The target is an NAD(+) ADP-ribosyltransferase from Anaeramoeba flamelloides, possibly a single domain of the full protein.

Target sequence: MSFQKSTITNNQETEIEKKKKRVPVSSASTYKSKGQVFERDCEIFSCMLNQTNINSNNNKYYEIQIIEIGNGFILFTHWGRVGSNGYTNEKSYEKEDVCIEEFKKKFFQKTANRWNDRANFKCVQRKYNMLEIDY

The binder is a helical minibinder of 80 residues.

Starting sequence: NLVRRAIRKKIRKIESYMARYRAMDVKDKDAKRRIEKAMRNYEKLASDFKTARGYRLLDILDNLENIAEILEVEVKGLEQ

The site on the target spans strands carrying Lys60, Tyr62, Trp79, Arg81, Tyr87, Thr88, Asn89 and Lys91, and a helix carrying Lys106, Gln109 and Lys110. The binder meets it with helices 2 and 3. All structures and binding outcomes here are predictions, with no experimental measurements behind them. Each mutant is made from the running best, initially the starting design, and compared with it.

## Mutant 1: Asn66Tyr/Val73Tyr

Variant Asn66Tyr/Val73Tyr is predicted to be strongly affinity-lowering. In the starting binder, Asn66 rests against the target's Trp79 and hydrogen-bonds to its Lys110, while Val73 grazes its Lys91. The mutant has no reliable placement, so its contacts cannot be read. The bulky rings may crowd the helix 3 face, but neither can be singled out.

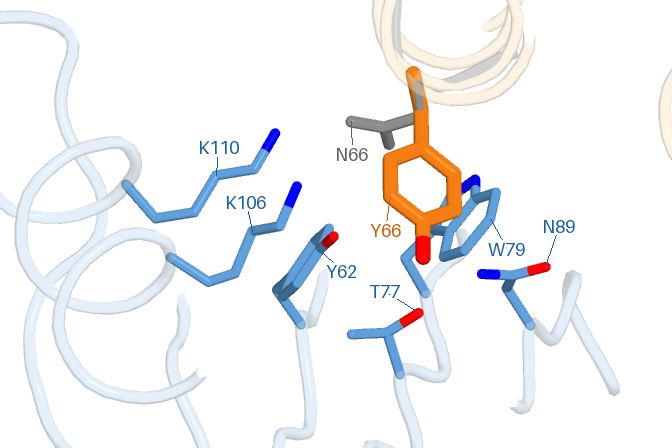
Asn66Tyr laid onto the earlier design's pose near target Tyr62, Trp79 and Lys110, with the old side chain gray, the new one orange and target residues blue. Each close-up shows one of several predicted models, with close polar atoms joined by dashes; some don't hold up in repeat predictions, and the text doesn't count them.

## Mutant 2: Tyr55Ser/Asn66Glu

Our calculations indicate that Tyr55Ser/Asn66Glu is roughly neutral toward complex formation. Binder residue 55 gives up its light touch on the target's Ser56, Asn57 and Arg81. Residue 66 trades the target's Trp79 and Lys110 for a salt bridge to its Lys60, and binder Leu45 leaves target Tyr87. Gains and losses may cancel, and the starting design remains the running best.

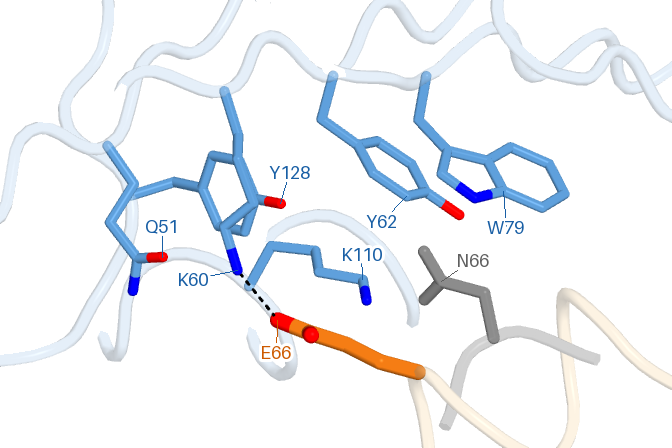
Asn66Glu with target Lys60, Tyr62, Trp79 and Lys110.

## Mutant 3: Ala38Gln/Gly77Asp

With Ala38Gln/Gly77Asp, the binder is predicted to bind more avidly. Neither original residue holds a steady contact. On helix 2, Gln38 now reaches far enough to hydrogen-bond to the backbone of target Thr88, and near the end of helix 3, Asp77 forms a salt bridge with target Lys91. Either or both could account for the gain, and both are carried forward.

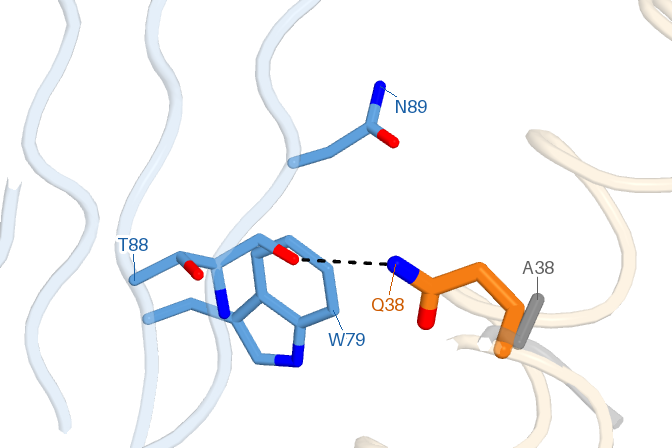
Ala38Gln with target Trp79, Thr88 and Asn89.

## Mutant 4: Gln38Thr/Leu45Arg

Given Gln38Thr/Leu45Arg, the variant is expected to fall far short of the running best. The shorter Thr38 loses the bond to the backbone of target Thr88, Arg45 does not replace leucine's packing against target Tyr87, and the binder docks differently. Added positive charge may also suit this basic site poorly. Both mutations are dropped.

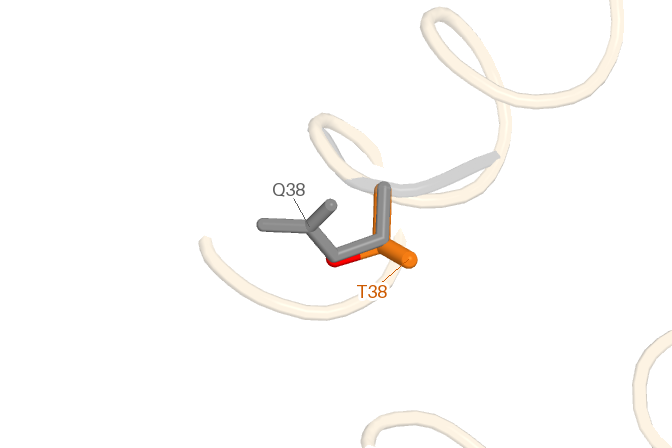
Gln38Thr with the old binder laid onto the new pose, where no target residue is close enough to be drawn.

## Mutant 5: Leu58His/Glu69Asn

In the model, Leu58His/Glu69Asn leaves the binder about as sticky toward the target as before. Binder Leu58 lies against target Ser56, whereas His58 only brushes target Asn58. Binder Glu69 pairs with the target's Lys106 and Lys110 and hydrogen-bonds to its Gln109, whereas Asn69 keeps just a faint touch on Gln109. The contacts do not explain why these losses cost so little. The running best is unchanged.

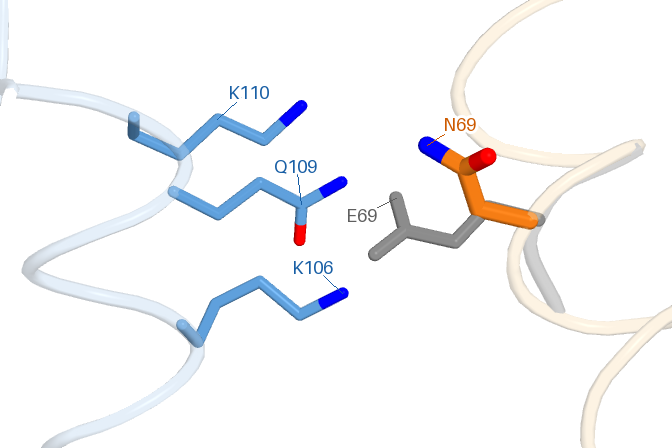
Glu69Asn with target Lys106, Gln109 and Lys110.

## Mutant 6: Asp62Ser

Our model suggests that Asp62Ser severely hinders recognition of the target. Binder Asp62 packs against target Lys60 and forms a salt bridge with it. With the short, uncharged serine there, no convincing complex emerges. Since this is the only mutation, the charge pair probably anchors helix 3, and Asp62 stays.

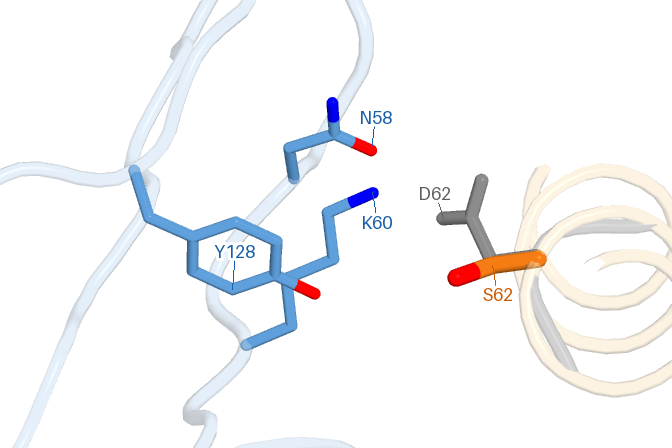
Asp62Ser laid onto the earlier design's pose, with target Asn58, Lys60 and Tyr128.

## Mutant 7: Glu69Asp

Variant Glu69Asp is computed to be sharply affinity-lowering. Aspartate keeps the charge and the hydrogen bond to target Gln109 but, one methylene shorter, loses the salt bridges to target Lys106 and Lys110. Binder Leu45 also slips off target Tyr87. Reach cannot be the whole explanation, because Asn69 lacks those bridges too and is tolerated alongside His58. Glu69 is retained.

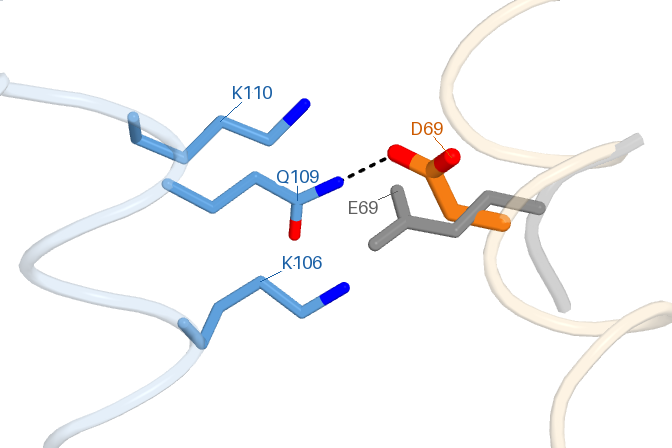
Glu69Asp with target Lys106, Gln109 and Lys110.

## Mutant 8: Asn63Glu/Asn66Asp

Our calculations indicate that Asn63Glu/Asn66Asp strongly disfavors complex formation. In the running best, binder Asn63 hydrogen-bonds to target Trp79 and lies against target Tyr87, while Glu63 holds no steady contact. Asp66 abandons the target's Trp79 and Lys110 for a salt bridge to its Lys60, and the pose shifts. Neutral amides may suit this aromatic patch better than carboxylates, which are costly to take out of water. Both asparagines stay.

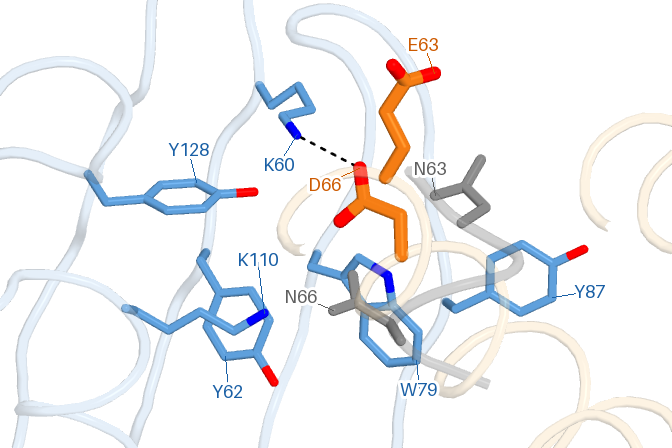
Asn63Glu/Asn66Asp with target Lys60, Trp79, Tyr87 and Lys110.

## Mutant 9: Val73Glu

With Val73Glu, the modelled binder may well bind more avidly. Valine hardly reaches target Lys91, whereas the longer, acidic Glu73 forms a salt bridge with target Lys106. The new pairing apparently outweighs the loss of the hydrogen bonds from binder Asn63 to target Trp79 and from binder Glu69 to target Gln109. Glu73 joins the running best.

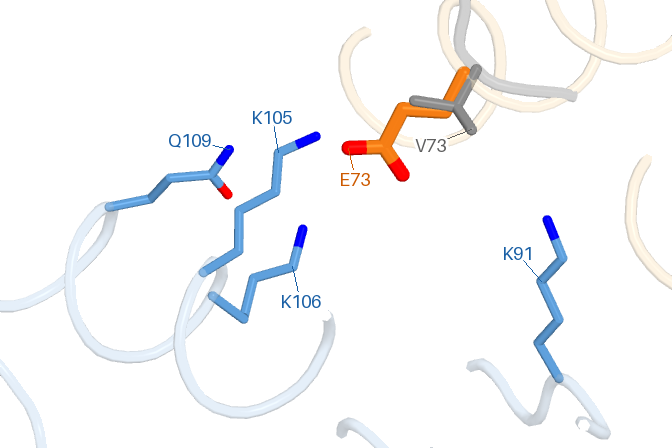
Val73Glu with target Lys91, Lys105, Lys106 and Gln109.

## Mutant 10: Leu45Gly/Tyr55Ser

Given Leu45Gly/Tyr55Ser, the variant is expected to surpass the running best. Gly45 gives up the packing against target Tyr87. Binder Tyr55 only skims the target's Asn55 and Ser56, but the small Ser55 settles against its Asn57 and hydrogen-bonds to it. Binder Asp62 gains a hydrogen bond to target Tyr128, and binder Asn63 regains its bond to target Trp79. Less bulk may let helix 3 seat better, though the credit cannot be divided. Both mutations are carried forward.

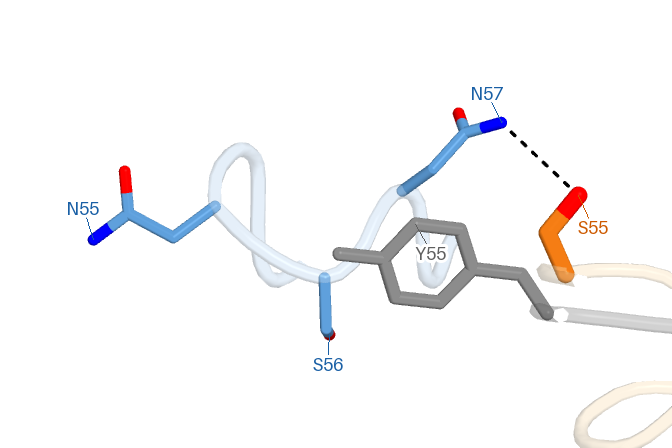
Tyr55Ser with target Asn55, Ser56 and Asn57.

## Mutant 11: Arg34Glu/Asn66Arg

In the model, Arg34Glu/Asn66Arg renders the binder far less sticky, and no dependable pose is found. Binder Arg34 lies against target Lys91 despite their like charges, so glutamate looks reasonable there. Asn66, however, now nestles against the target's Tyr62 and Trp79 while bonding to its Lys110, and a long cation could both crowd that spot and repel the lysine. The two effects cannot be separated, and neither mutation is kept.

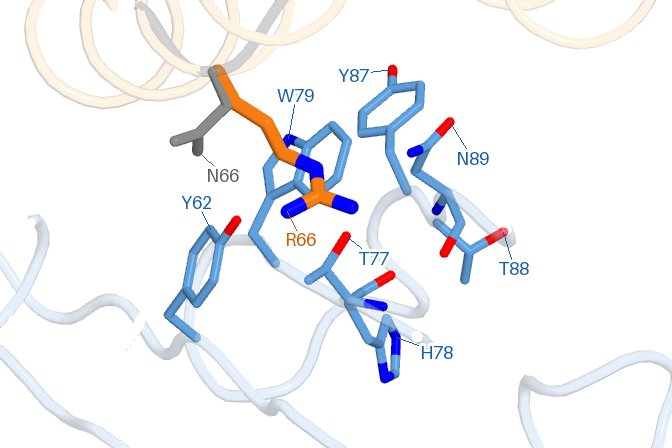
Asn66Arg laid onto the earlier design's pose, with target Tyr62, Trp79, Tyr87 and Asn89.

## Mutant 12: Leu58Thr/Asp59Trp

Our model suggests that Leu58Thr/Asp59Trp hinders recognition of the target. Thr58 loosens leucine's contact with target Ser56. Trp59 lies against the target's Gly80 and Arg81 but cannot reproduce aspartate's salt bridge to that arginine. Binder Ser55 also lets go of target Asn57, and Asp62 loses its bond to target Tyr128. The ring's packing seems not to repay these losses, and the running best stands.

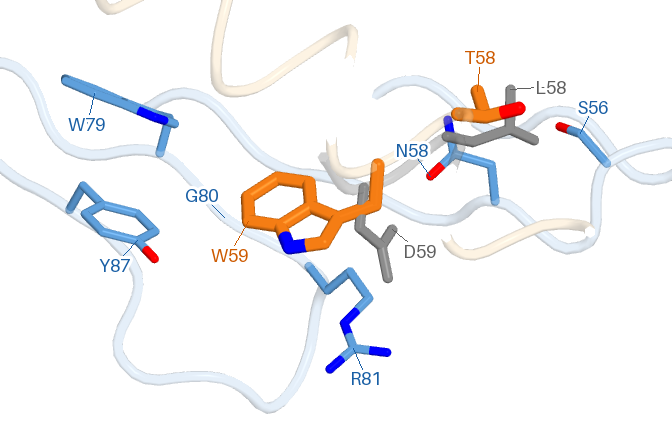
Leu58Thr/Asp59Trp with target Ser56, Asn58, Gly80 and Arg81.

## Mutant 13: Gln38Lys/Asn63Glu

Variant Gln38Lys/Asn63Glu is predicted to lower affinity greatly. Lys38 keeps the bond to the backbone of target Thr88 and adds packing and a hydrogen bond to target Asn89, but neighboring binder Lys37 loses its hold on Thr88. Glu63 stays against target Tyr87 without bonding to target Trp79, and binder Ser55 loses its bond to target Asn57. Glu63 again accompanies a large predicted loss, although it is never tested alone. Both mutations are dropped.

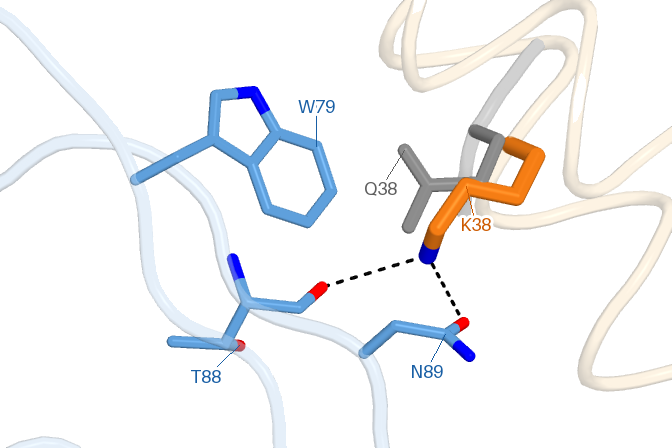
Gln38Lys with target Trp79, Thr88 and Asn89.

## Mutant 14: Arg34Tyr/Asn41Met

Our calculations indicate that Arg34Tyr/Asn41Met heavily disfavors complex formation. Tyr34 removes the like-charge pairing with target Lys91, still packs there, and hydrogen-bonds to target Asn89. Binder residue 41 moves from the target's Tyr87 to its Trp79. The binder's Gln38, Arg56 and Leu58 find new contacts with the target's Asn89, Tyr87 and Arg81, respectively, but both Lys37 and Gln38 release target Thr88. That grip may matter more than what replaces it, and neither mutation is kept.

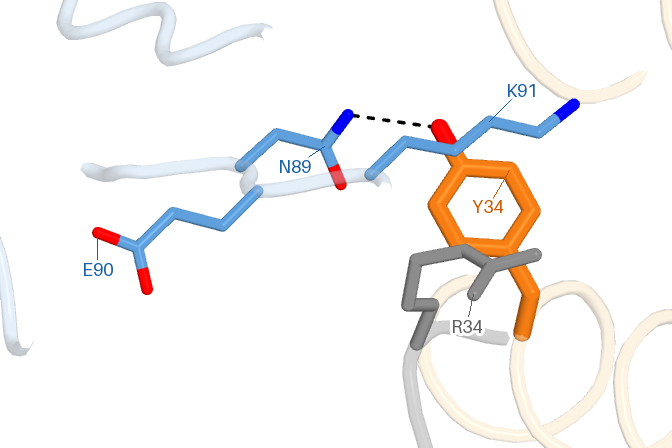
Arg34Tyr with target Asn89, Glu90 and Lys91.

## Mutant 15: Leu58Ala/Asn66Tyr

With Leu58Ala/Asn66Tyr, the binder is predicted to bind much less avidly. Ala58 no longer reaches target Ser56. Tyr66 packs widely against the target's Tyr62, Trp79, Lys110 and Tyr128, and hydrogen-bonds to Tyr128 instead of Lys110. Meanwhile, binder Asp62 loses its own bond to Tyr128, and Ser55 stops packing against target Asn57. The ring may gain its contacts at its neighbors' expense, though Ala58 could share the blame. The running best is unchanged.

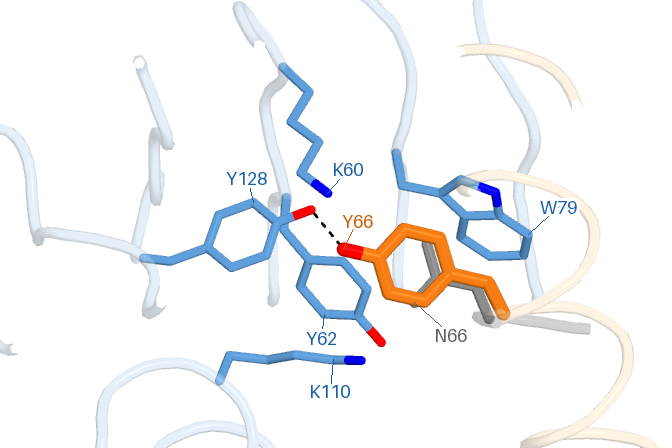
Asn66Tyr with target Lys60, Tyr62, Trp79, Lys110 and Tyr128.

## Mutant 16: Asn66Glu

Given Asn66Glu alone, the variant is expected to fall far behind the running best. Glu66 keeps the aromatic packing, hydrogen-bonds to target Tyr62 and forms salt bridges with target Lys106 and Lys110. Yet binder Glu73 loses Lys106, Asp62 loses its bond to target Tyr128, and Ser55 stops packing against target Asn57. Mutant 2 tolerates Glu66 before these contacts exist, so the cost plausibly comes from disturbing them. Asn66 stays.

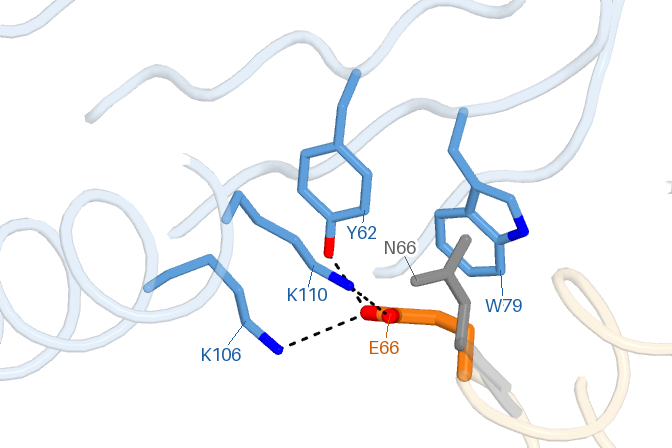
Asn66Glu with target Tyr62, Trp79, Lys106 and Lys110.

## Mutant 17: Asn41Gly

In the model, Asn41Gly makes the binder no more or less sticky to any clear degree. Glycine removes binder residue 41's packing against target Tyr87, while binder Gln38 gains a hydrogen bond to target Asn89. The lost contact is either minor or compensated, and the mutation is not carried forward.

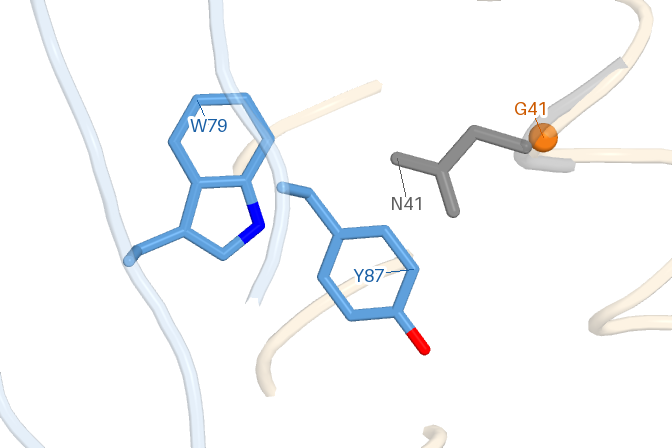
Asn41Gly with target Trp79 and Tyr87.

## The final design

The best design overall is mutant 10, which carries Ala38Gln/Leu45Gly/Tyr55Ser/Val73Glu/Gly77Asp. It is predicted to bind far better than the starting design, and its interface is modelled with confidence.

Final sequence: NLVRRAIRKKIRKIESYMARYRAMDVKDKDAKRRIEKQMRNYEKGASDFKTARGSRLLDILDNLENIAEILEEEVKDLEQ

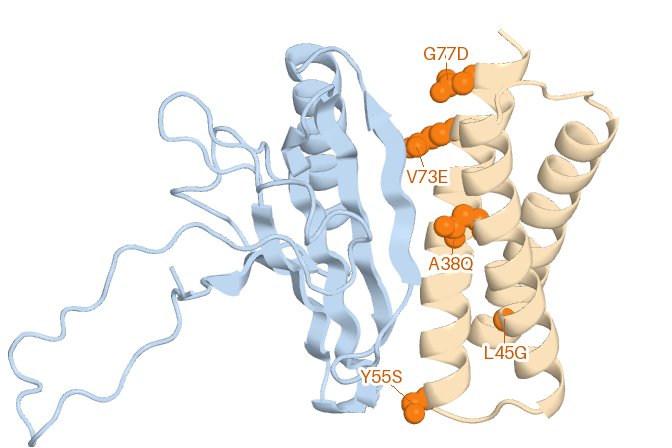
The whole final complex, with the target pale blue, the binder pale orange and the side chains that differ from the start as orange spheres.

## What the target wants

The predictions favor a helix 3 with acidic side chains placed to meet the target's basic ones. Binder Asp59 pairs with target Arg81, Asp62 with Lys60, Glu69 with Lys106 and Lys110, Glu73 with Lys106, and Glu74 and Asp77 with Lys91. Single mutations give the clearest support for aspartate at 62 and glutamate at 73, and for glutamate over aspartate at 69.

Over the target's Tyr62, Trp79 and Tyr87, the predictions favor compact, neutral amides at binder positions 63 and 66, with the hydrophobic binder Ile70 against target Trp79 and Asn89. At the edges, the best design uses the long polar side chains of Lys37 and Gln38 to hold target Thr88, and a small serine at 55 to meet target Asn57. Packing on target Tyr87 from binder positions 41 and 45 appears dispensable.

The calculations argue against removing the charge at binder position 62 and, less conclusively, at 59. They also discourage an acid at 63, bulky or charged residues at 66, and mutations that loosen the hold on target Thr88. A side chain that gains contacts while its neighbors lose theirs often leaves predicted binding weaker.